The target is the SseB protein N-terminal domain-containing protein from Leucobacter komagatae.

Target sequence: MIPPVLYLPMRMSDDGTSGADLRELPDGRRALLAYTALDRLALQCGEEQPWSLVGIEALAELKSEHKFDVVAFDPEIAPQLRVGGKLL

Starting nanobody, numbered sequentially along the chain: QVQLQESGGGLVQAGGSLRLSCAASGTVFIIPKSGWYRQAPGKERELVASIDILDRTEYADSVKGRFTISRDNAKNTVYLQMNSLKPEDTAVYYCAVSLGGIYRGSSDFVYWGQGTQVTVSS

A model of the two together, with the target as the first chain:
Amino acid sequence: MIPPVLYLPMRMSDDGTSGADLRELPDGRRALLAYTALDRLALQCGEEQPWSLVGIEALAELKSEHKFDVVAFDPEIAPQLRVGGKLL
Amino acid sequence: QVQLQESGGGLVQAGGSLRLSCAASGTVFIIPKSGWYRQAPGKERELVASIDILDRTEYADSVKGRFTISRDNAKNTVYLQMNSLKPEDTAVYYCAVSLGGIYRGSSDFVYWGQGTQVTVSS
């Protein structure tokens, strides 16, 4: 298989823009959600959740350009944060 | 956000070659699918070639054996090598990319370039 890549749930705007879905943790930090397998993303975020791919080595560049503090790998998503098969 | 810049078009004699490039900027994401489309005056836009992250390719019948699509993920760039060009290849060529998908299929989140003119004279 290909070197490690991550599936990032994406938030799509009506104006055609998109960006990684960032979530605030209980301690106030901003987290980038990242999944190591598409099945895991689908389980936690929903089967209609848009995703994009990023190489793991690009996380440093993402962090320098986006305002997140940590990466959450394969996080569990509470059911109330999903509607229609995707993240609210 | 994502910007696509086509280059490499121009005027060429029949039998000649051109190489189109499409560089994506404004994203660090791996592009799971890219393609080239073309539109000649008075005709509908048609798929010329596409390539996905597994290097699976698709070509229009009219270009098979003459055109080759390829990609360079490190540069977020897709190329179309066009050989044995014919006057009927004259068109505006558009780059298109998808930045993602959905679980059980593809949802085309397609971004389009502005197009580059290819003119093949007889």

All structures and outcomes here are computed predictions, not measurements.

## Mutant 1: V28I, G101E

The binder's Val28, in CDR1, rests against target Glu61, while Gly101, in CDR3, hydrogen-bonds through its backbone to target Trp51. Relative to the starting design, V28I with G101E is likely detrimental to binding. No reliable pose emerges, so neither change can be singled out. The starting sequence remains the working design.

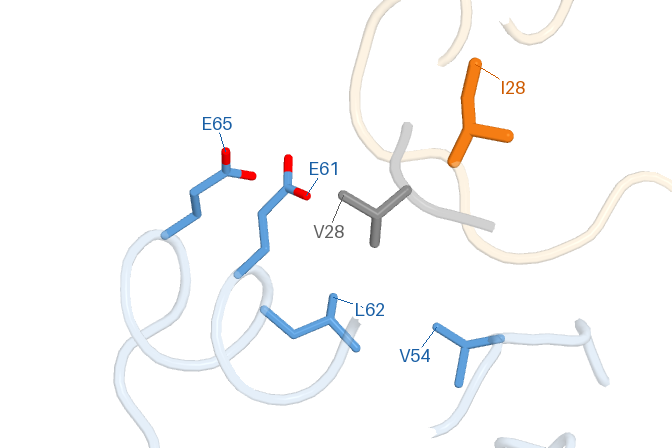
V28I laid onto the earlier pose near target Glu61 and Leu62, with the old side chain gray, the new one orange and target residues blue. The close-ups each come from a single predicted structure, whose polar contacts are dashed; a bond that most other predictions lack is treated as absent in the text.

## Mutant 2: G100N, Y103W

In CDR3, Gly100 grazes target Trp51 and Ser52. Tyr103 lies against target Leu38, Asp39, Ala42 and Glu47, hydrogen-bonding to Asp39. The predicted effect of G100N with Y103W on affinity is beneficial. Asn100 hydrogen-bonds to Ser52, and Trp103 covers the same patch without the Asp39 bond. Either the new bond or the broader ring could be responsible. Both changes carry forward.

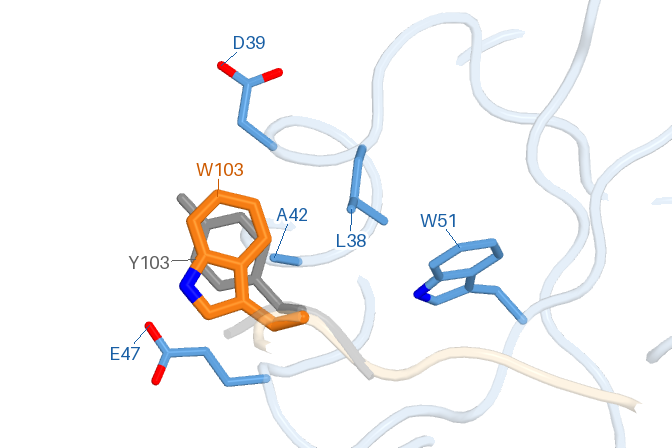
Y103W beside target Leu38, Asp39, Ala42 and Glu47.

## Mutant 3: F29Q

Phe29 in CDR1 sits among target Met10, Ser52, Leu53, Val54 and Leu62. Set against the working design, F29Q is predicted to be a weaker binder and is dropped. Its placement is uncertain, but a polar amide probably suits this largely hydrophobic patch poorly.

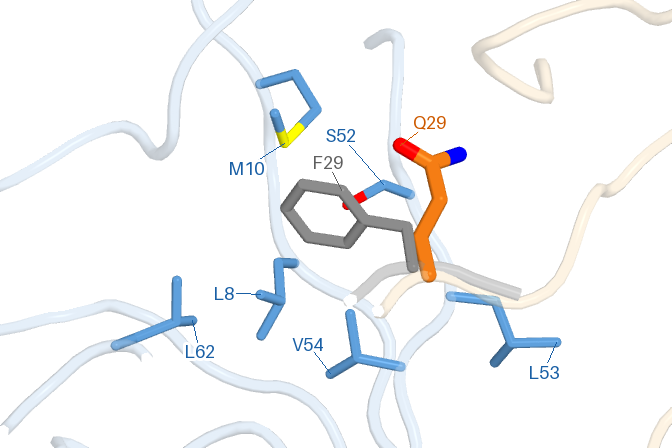
F29Q among target Met10, Leu53, Val54 and Leu62.

## Mutant 4: N100H, I102Y

In CDR3, Asn100 hydrogen-bonds to target Ser52, and Ile102 has a backbone hydrogen bond with target Trp51. Swap in N100H and I102Y, and the modelled binder ends up much stronger.

His100 lies against target Met10 and Met12 and hydrogen-bonds to Ser18. Tyr102 covers the target loop of Glu48, Gln49 and Pro50. Both rings plausibly bury surface that the smaller residues leave open, though their contributions cannot be separated. Both join the working design.

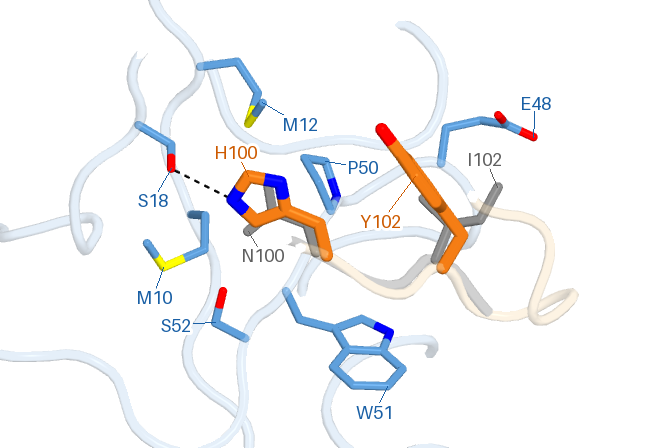
N100H and I102Y with target Met10, Met12, Ser18, Glu48 and Pro50.

## Mutant 5: I30Y, P32R

In CDR1, Ile30 touches target Val5 and Leu53 and pairs with the Leu53 backbone, while Pro32 rests on target Trp51. For I30Y with P32R, predicted binding is sharply down. There is no dependable pose, though bulk or charge may be hard to fit against these nonpolar strand residues. Neither change is kept.

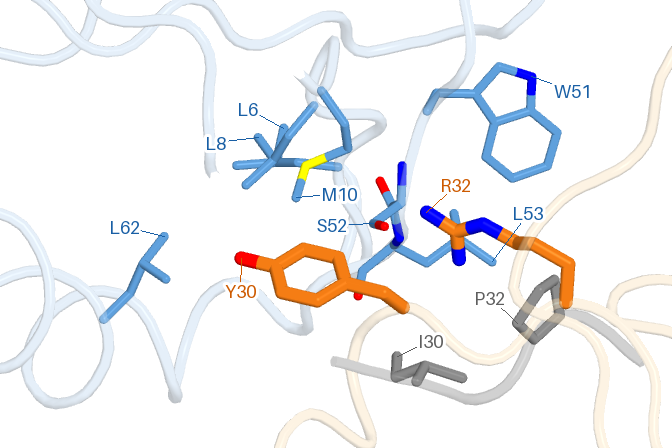
I30Y and P32R laid onto the earlier pose near target Trp51, Ser52 and Leu53.

## Mutant 6: W103F

The binder's Trp103 covers target Leu38, Asp39, Ala42 and Glu47, and at this stage hydrogen-bonds to Glu47. W103F is likely to harm binding relative to the working design. Phe103 reaches target Leu41 and Trp51 but loses Asp39 and the hydrogen bond, and binder Tyr102 leaves target Glu48. This partly acidic patch may prefer a larger ring with a hydrogen-bond donor. Trp103 stays.

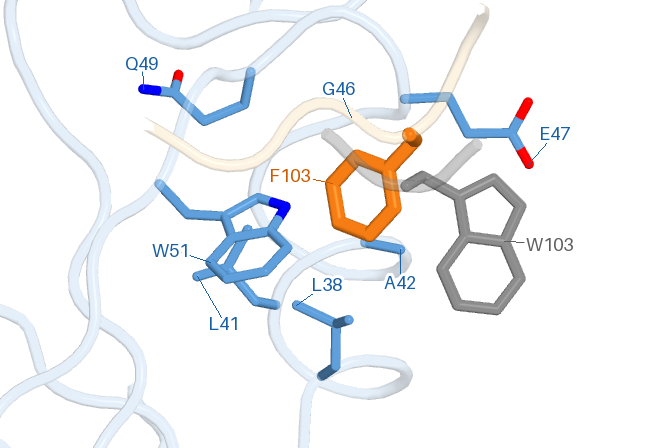
W103F beside target Leu38, Leu41, Ala42, Glu47 and Trp51.

## Mutant 7: F29Q

F29Q recurs, now with His100 and Tyr102 in the binder and Phe29 touching target Met10, Ser52, Leu53 and Leu62. The expected effect on affinity is detrimental. Gln29 retains only Ser52, which suggests that the ring's hydrophobic contacts matter. Phe29 stays.

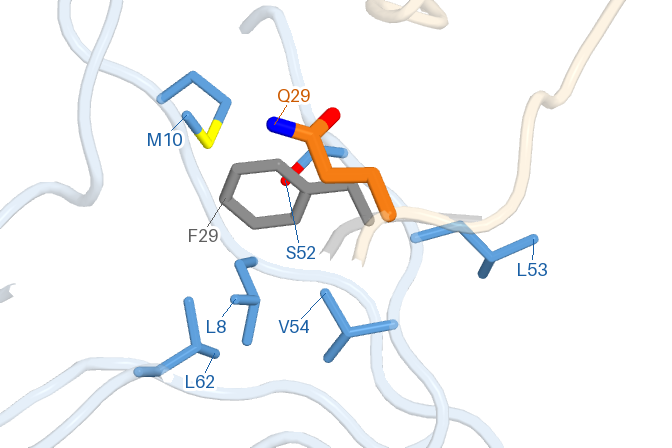
F29Q with target Met10, Ser52, Leu53 and Leu62.

## Mutant 8: I30V, G101R

The binder's Ile30 and Gly101 pair with the target backbone at Leu53 and Trp51 respectively, and Ile30 also touches target Val5. Against the working design, the I30V, G101R mutant is computed to bind far more weakly and is discarded. Without a trustworthy pose, the shorter side chain and the added arginine both remain possible causes.

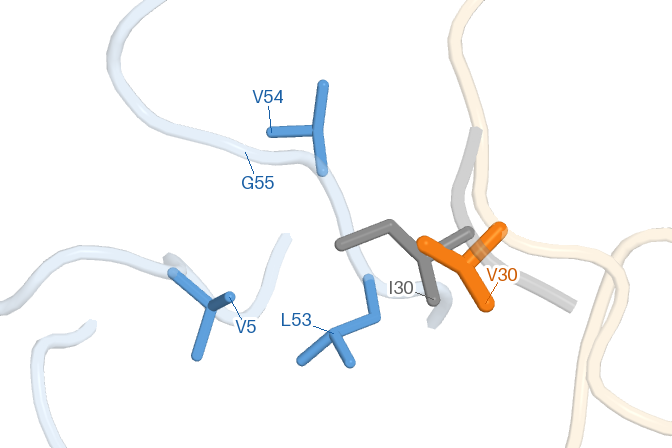
I30V near target Val5, Leu53 and Val54.

## Mutant 9: F29V, G101R

The binder's Phe29 occupies the patch around target Met10 and Leu62, and Gly101 lies along target Trp51. With F29V and G101R swapped in, predicted binding ends up much weaker, and no clear pose forms. Lost ring contacts, crowding by arginine or both could explain it. The working design is unchanged.

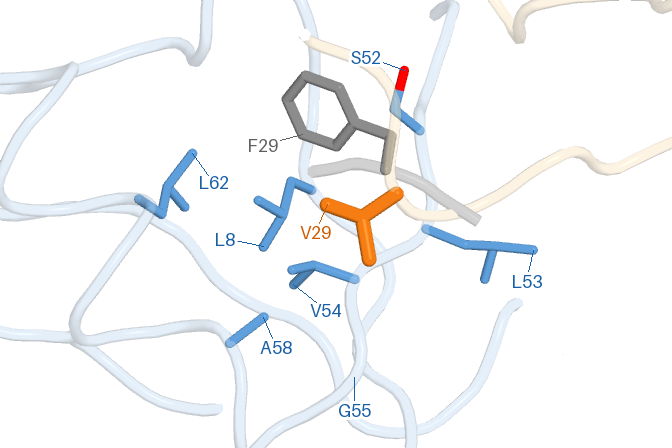
F29V laid onto the earlier pose near target Ser52, Leu53 and Leu62.

## Mutant 10: P32V

Pro32 in CDR1 leans on target Trp51. The prediction for P32V is that binding is up. Val32 touches the same residue, so the contacts do not explain the gain, although valine may fit the ring better or free the loop's backbone. Val32 carries forward.

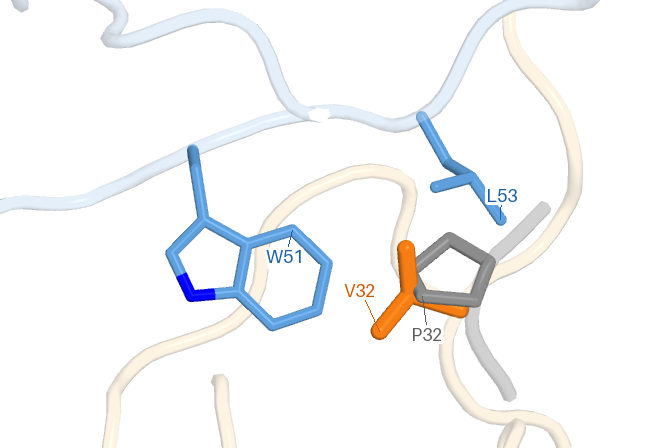
P32V beside target Trp51 and Leu53.

## Mutant 11: Y102N

Tyr102 in CDR3 spans target Glu48, Gln49 and Pro50. Relative to the working design, Y102N is likely detrimental to binding. Asn102 only brushes the loop, and binder His100 loses target Met10. The short amide seems unable to replace the ring's broad surface, so Tyr102 stays.

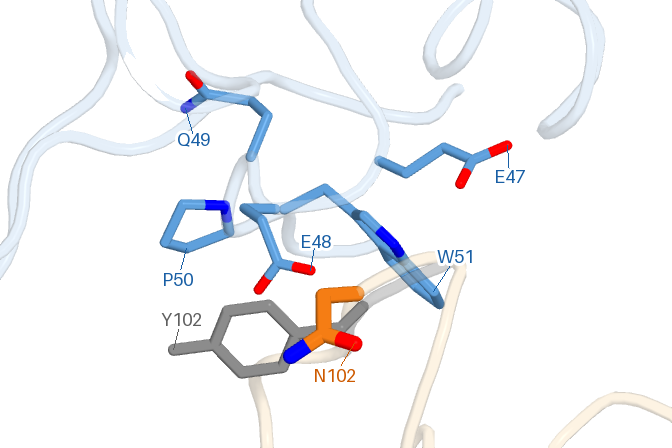
Y102N along target Glu48, Gln49 and Pro50.

## Mutant 12: G101Y

The binder's Gly101 pairs with the backbone of target Trp51. The computed effect of G101Y on affinity is strongly detrimental. Tyr101 keeps that pairing and lies against Trp51, but neighboring Tyr102 loses target Glu48 and Gln49. A side chain here appears to disturb how CDR3 sits. Gly101 is retained.

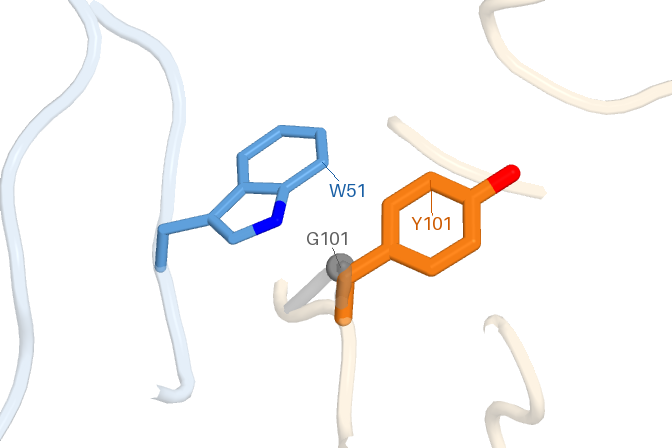
G101Y beside target Trp51.

## Mutant 13: I53W

The binder's Ile53, in CDR2, touches the target's Leu53. Set against the working design, I53W is a stronger binder in the prediction. Trp53 keeps that contact, adds target Tyr7, Leu38 and Trp51, and hydrogen-bonds to Tyr7. Binder Val32 also gains Leu53. The indole probably fills space beyond isoleucine's reach, and it joins the working design.

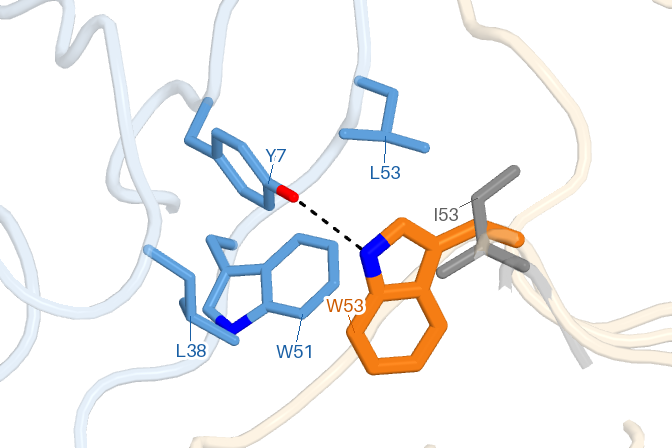
I53W among target Tyr7, Leu38, Trp51 and Leu53.

## Mutant 14: I30Q, G101I

The binder's Ile30 contacts target Val5, Leu53 and Val54, while Gly101 hydrogen-bonds to target Trp51. Swap in I30Q and G101I, and the binder is expected to end up far weaker. The pose is unresolved. A polar group on a hydrophobic patch and a branched residue replacing glycine are both plausible causes. Neither is kept.

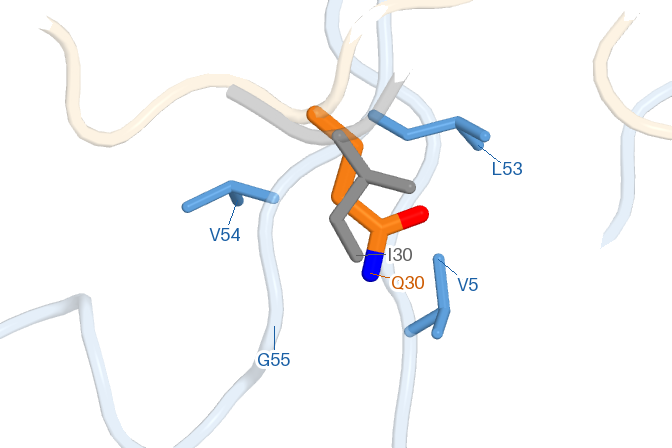
I30Q near target Val5, Leu53 and Val54.

## Mutant 15: G101L

Gly101 in CDR3 holds target Trp51 through its backbone. The call for G101L is that predicted binding is steeply down. No convincing pose is found, but together with G101Y, this single change suggests that the close backbone approach leaves little room for a side chain. Glycine stays.

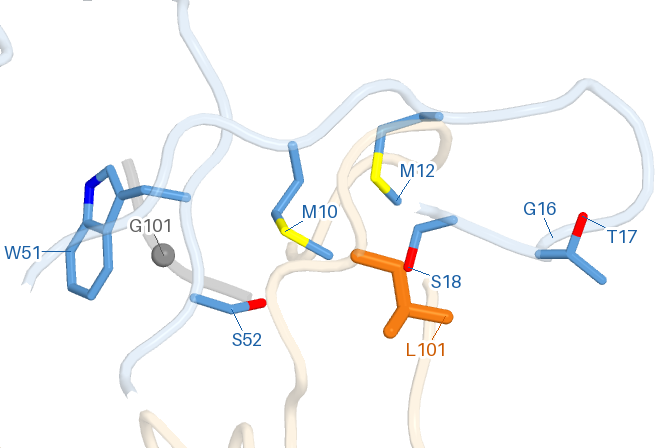
G101L laid onto the earlier pose near target Met10, Met12, Trp51 and Ser52.

## Mutant 16: V28T, V32F

In CDR1, Val28 touches target Glu61, and Val32 touches target Trp51 and Leu53. V28T with V32F is likely very detrimental to binding relative to the working design.

Thr28 adds target Leu62 and a hydrogen bond to Glu65, while Phe32 loses Leu53. Binder Trp53 gains target Val5 but loses Trp51 and its bond to Tyr7. Phe32 may push Trp53 aside, although neither change is tested alone. Both are dropped.

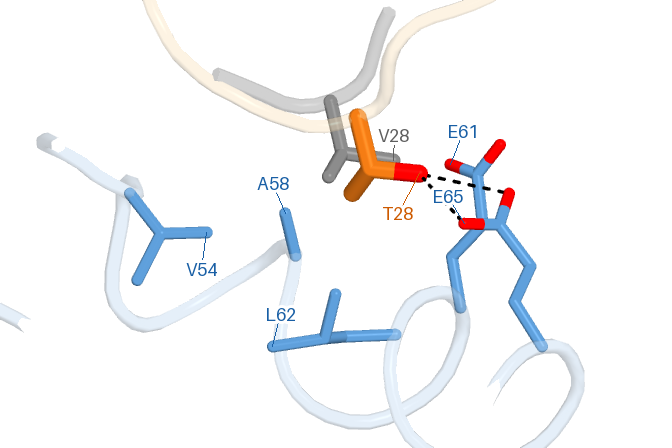
V28T beside target Glu61, Leu62 and Glu65.

## Final design

The best design carries P32V, I53W, G100H, I102Y and Y103W, and is predicted to bind far better than the starting nanobody.

Final sequence: QVQLQESGGGLVQAGGSLRLSCAASGTVFIIVKSGWYRQAPGKERELVASIDWLDRTEYADSVKGRFTISRDNAKNTVYLQMNSLKPEDTAVYYCAVSLHGYWRGSSDFVYWGQGTQVTVSS

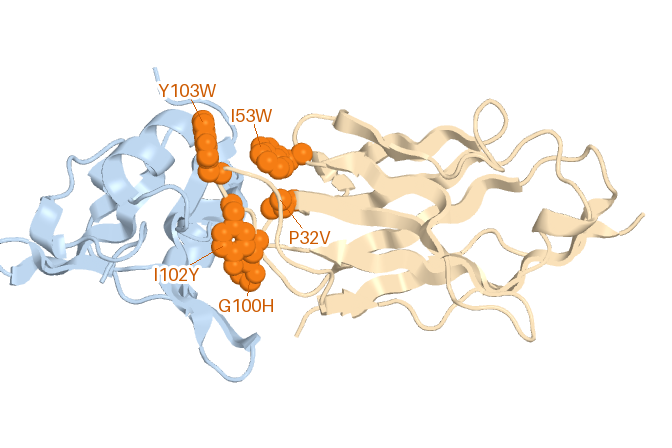
The final complex, with the target pale blue, the binder pale orange and side chains that differ from the start as orange spheres.

## What this target wants

The predictions favor a binder that hydrogen-bonds along the target strand from Trp51 to Leu53, using the backbones of Ile30, Leu99 and Gly101. Glycine is preferred at 101, where every replacement tried, alone or paired, fares worse.

Around that strand, they favor rings on the binder: Phe29 on target Met10 and Leu62, Trp53 against target Tyr7 and Trp51, Tyr102 over the target loop from Glu48 to Pro50, and Trp103 on the target helix around Leu38. His100 appears to suit target Met10, Met12 and Ser18, though its own effect is never isolated. Compact, nonpolar valine does best of the residues tried at binder position 32.

The predictions argue against amides at binder positions 29 and 102, phenylalanine at 103 and bulk at 101. Large residues at 32 and replacements for Ile30 also look unfavorable, but that evidence comes only from paired changes.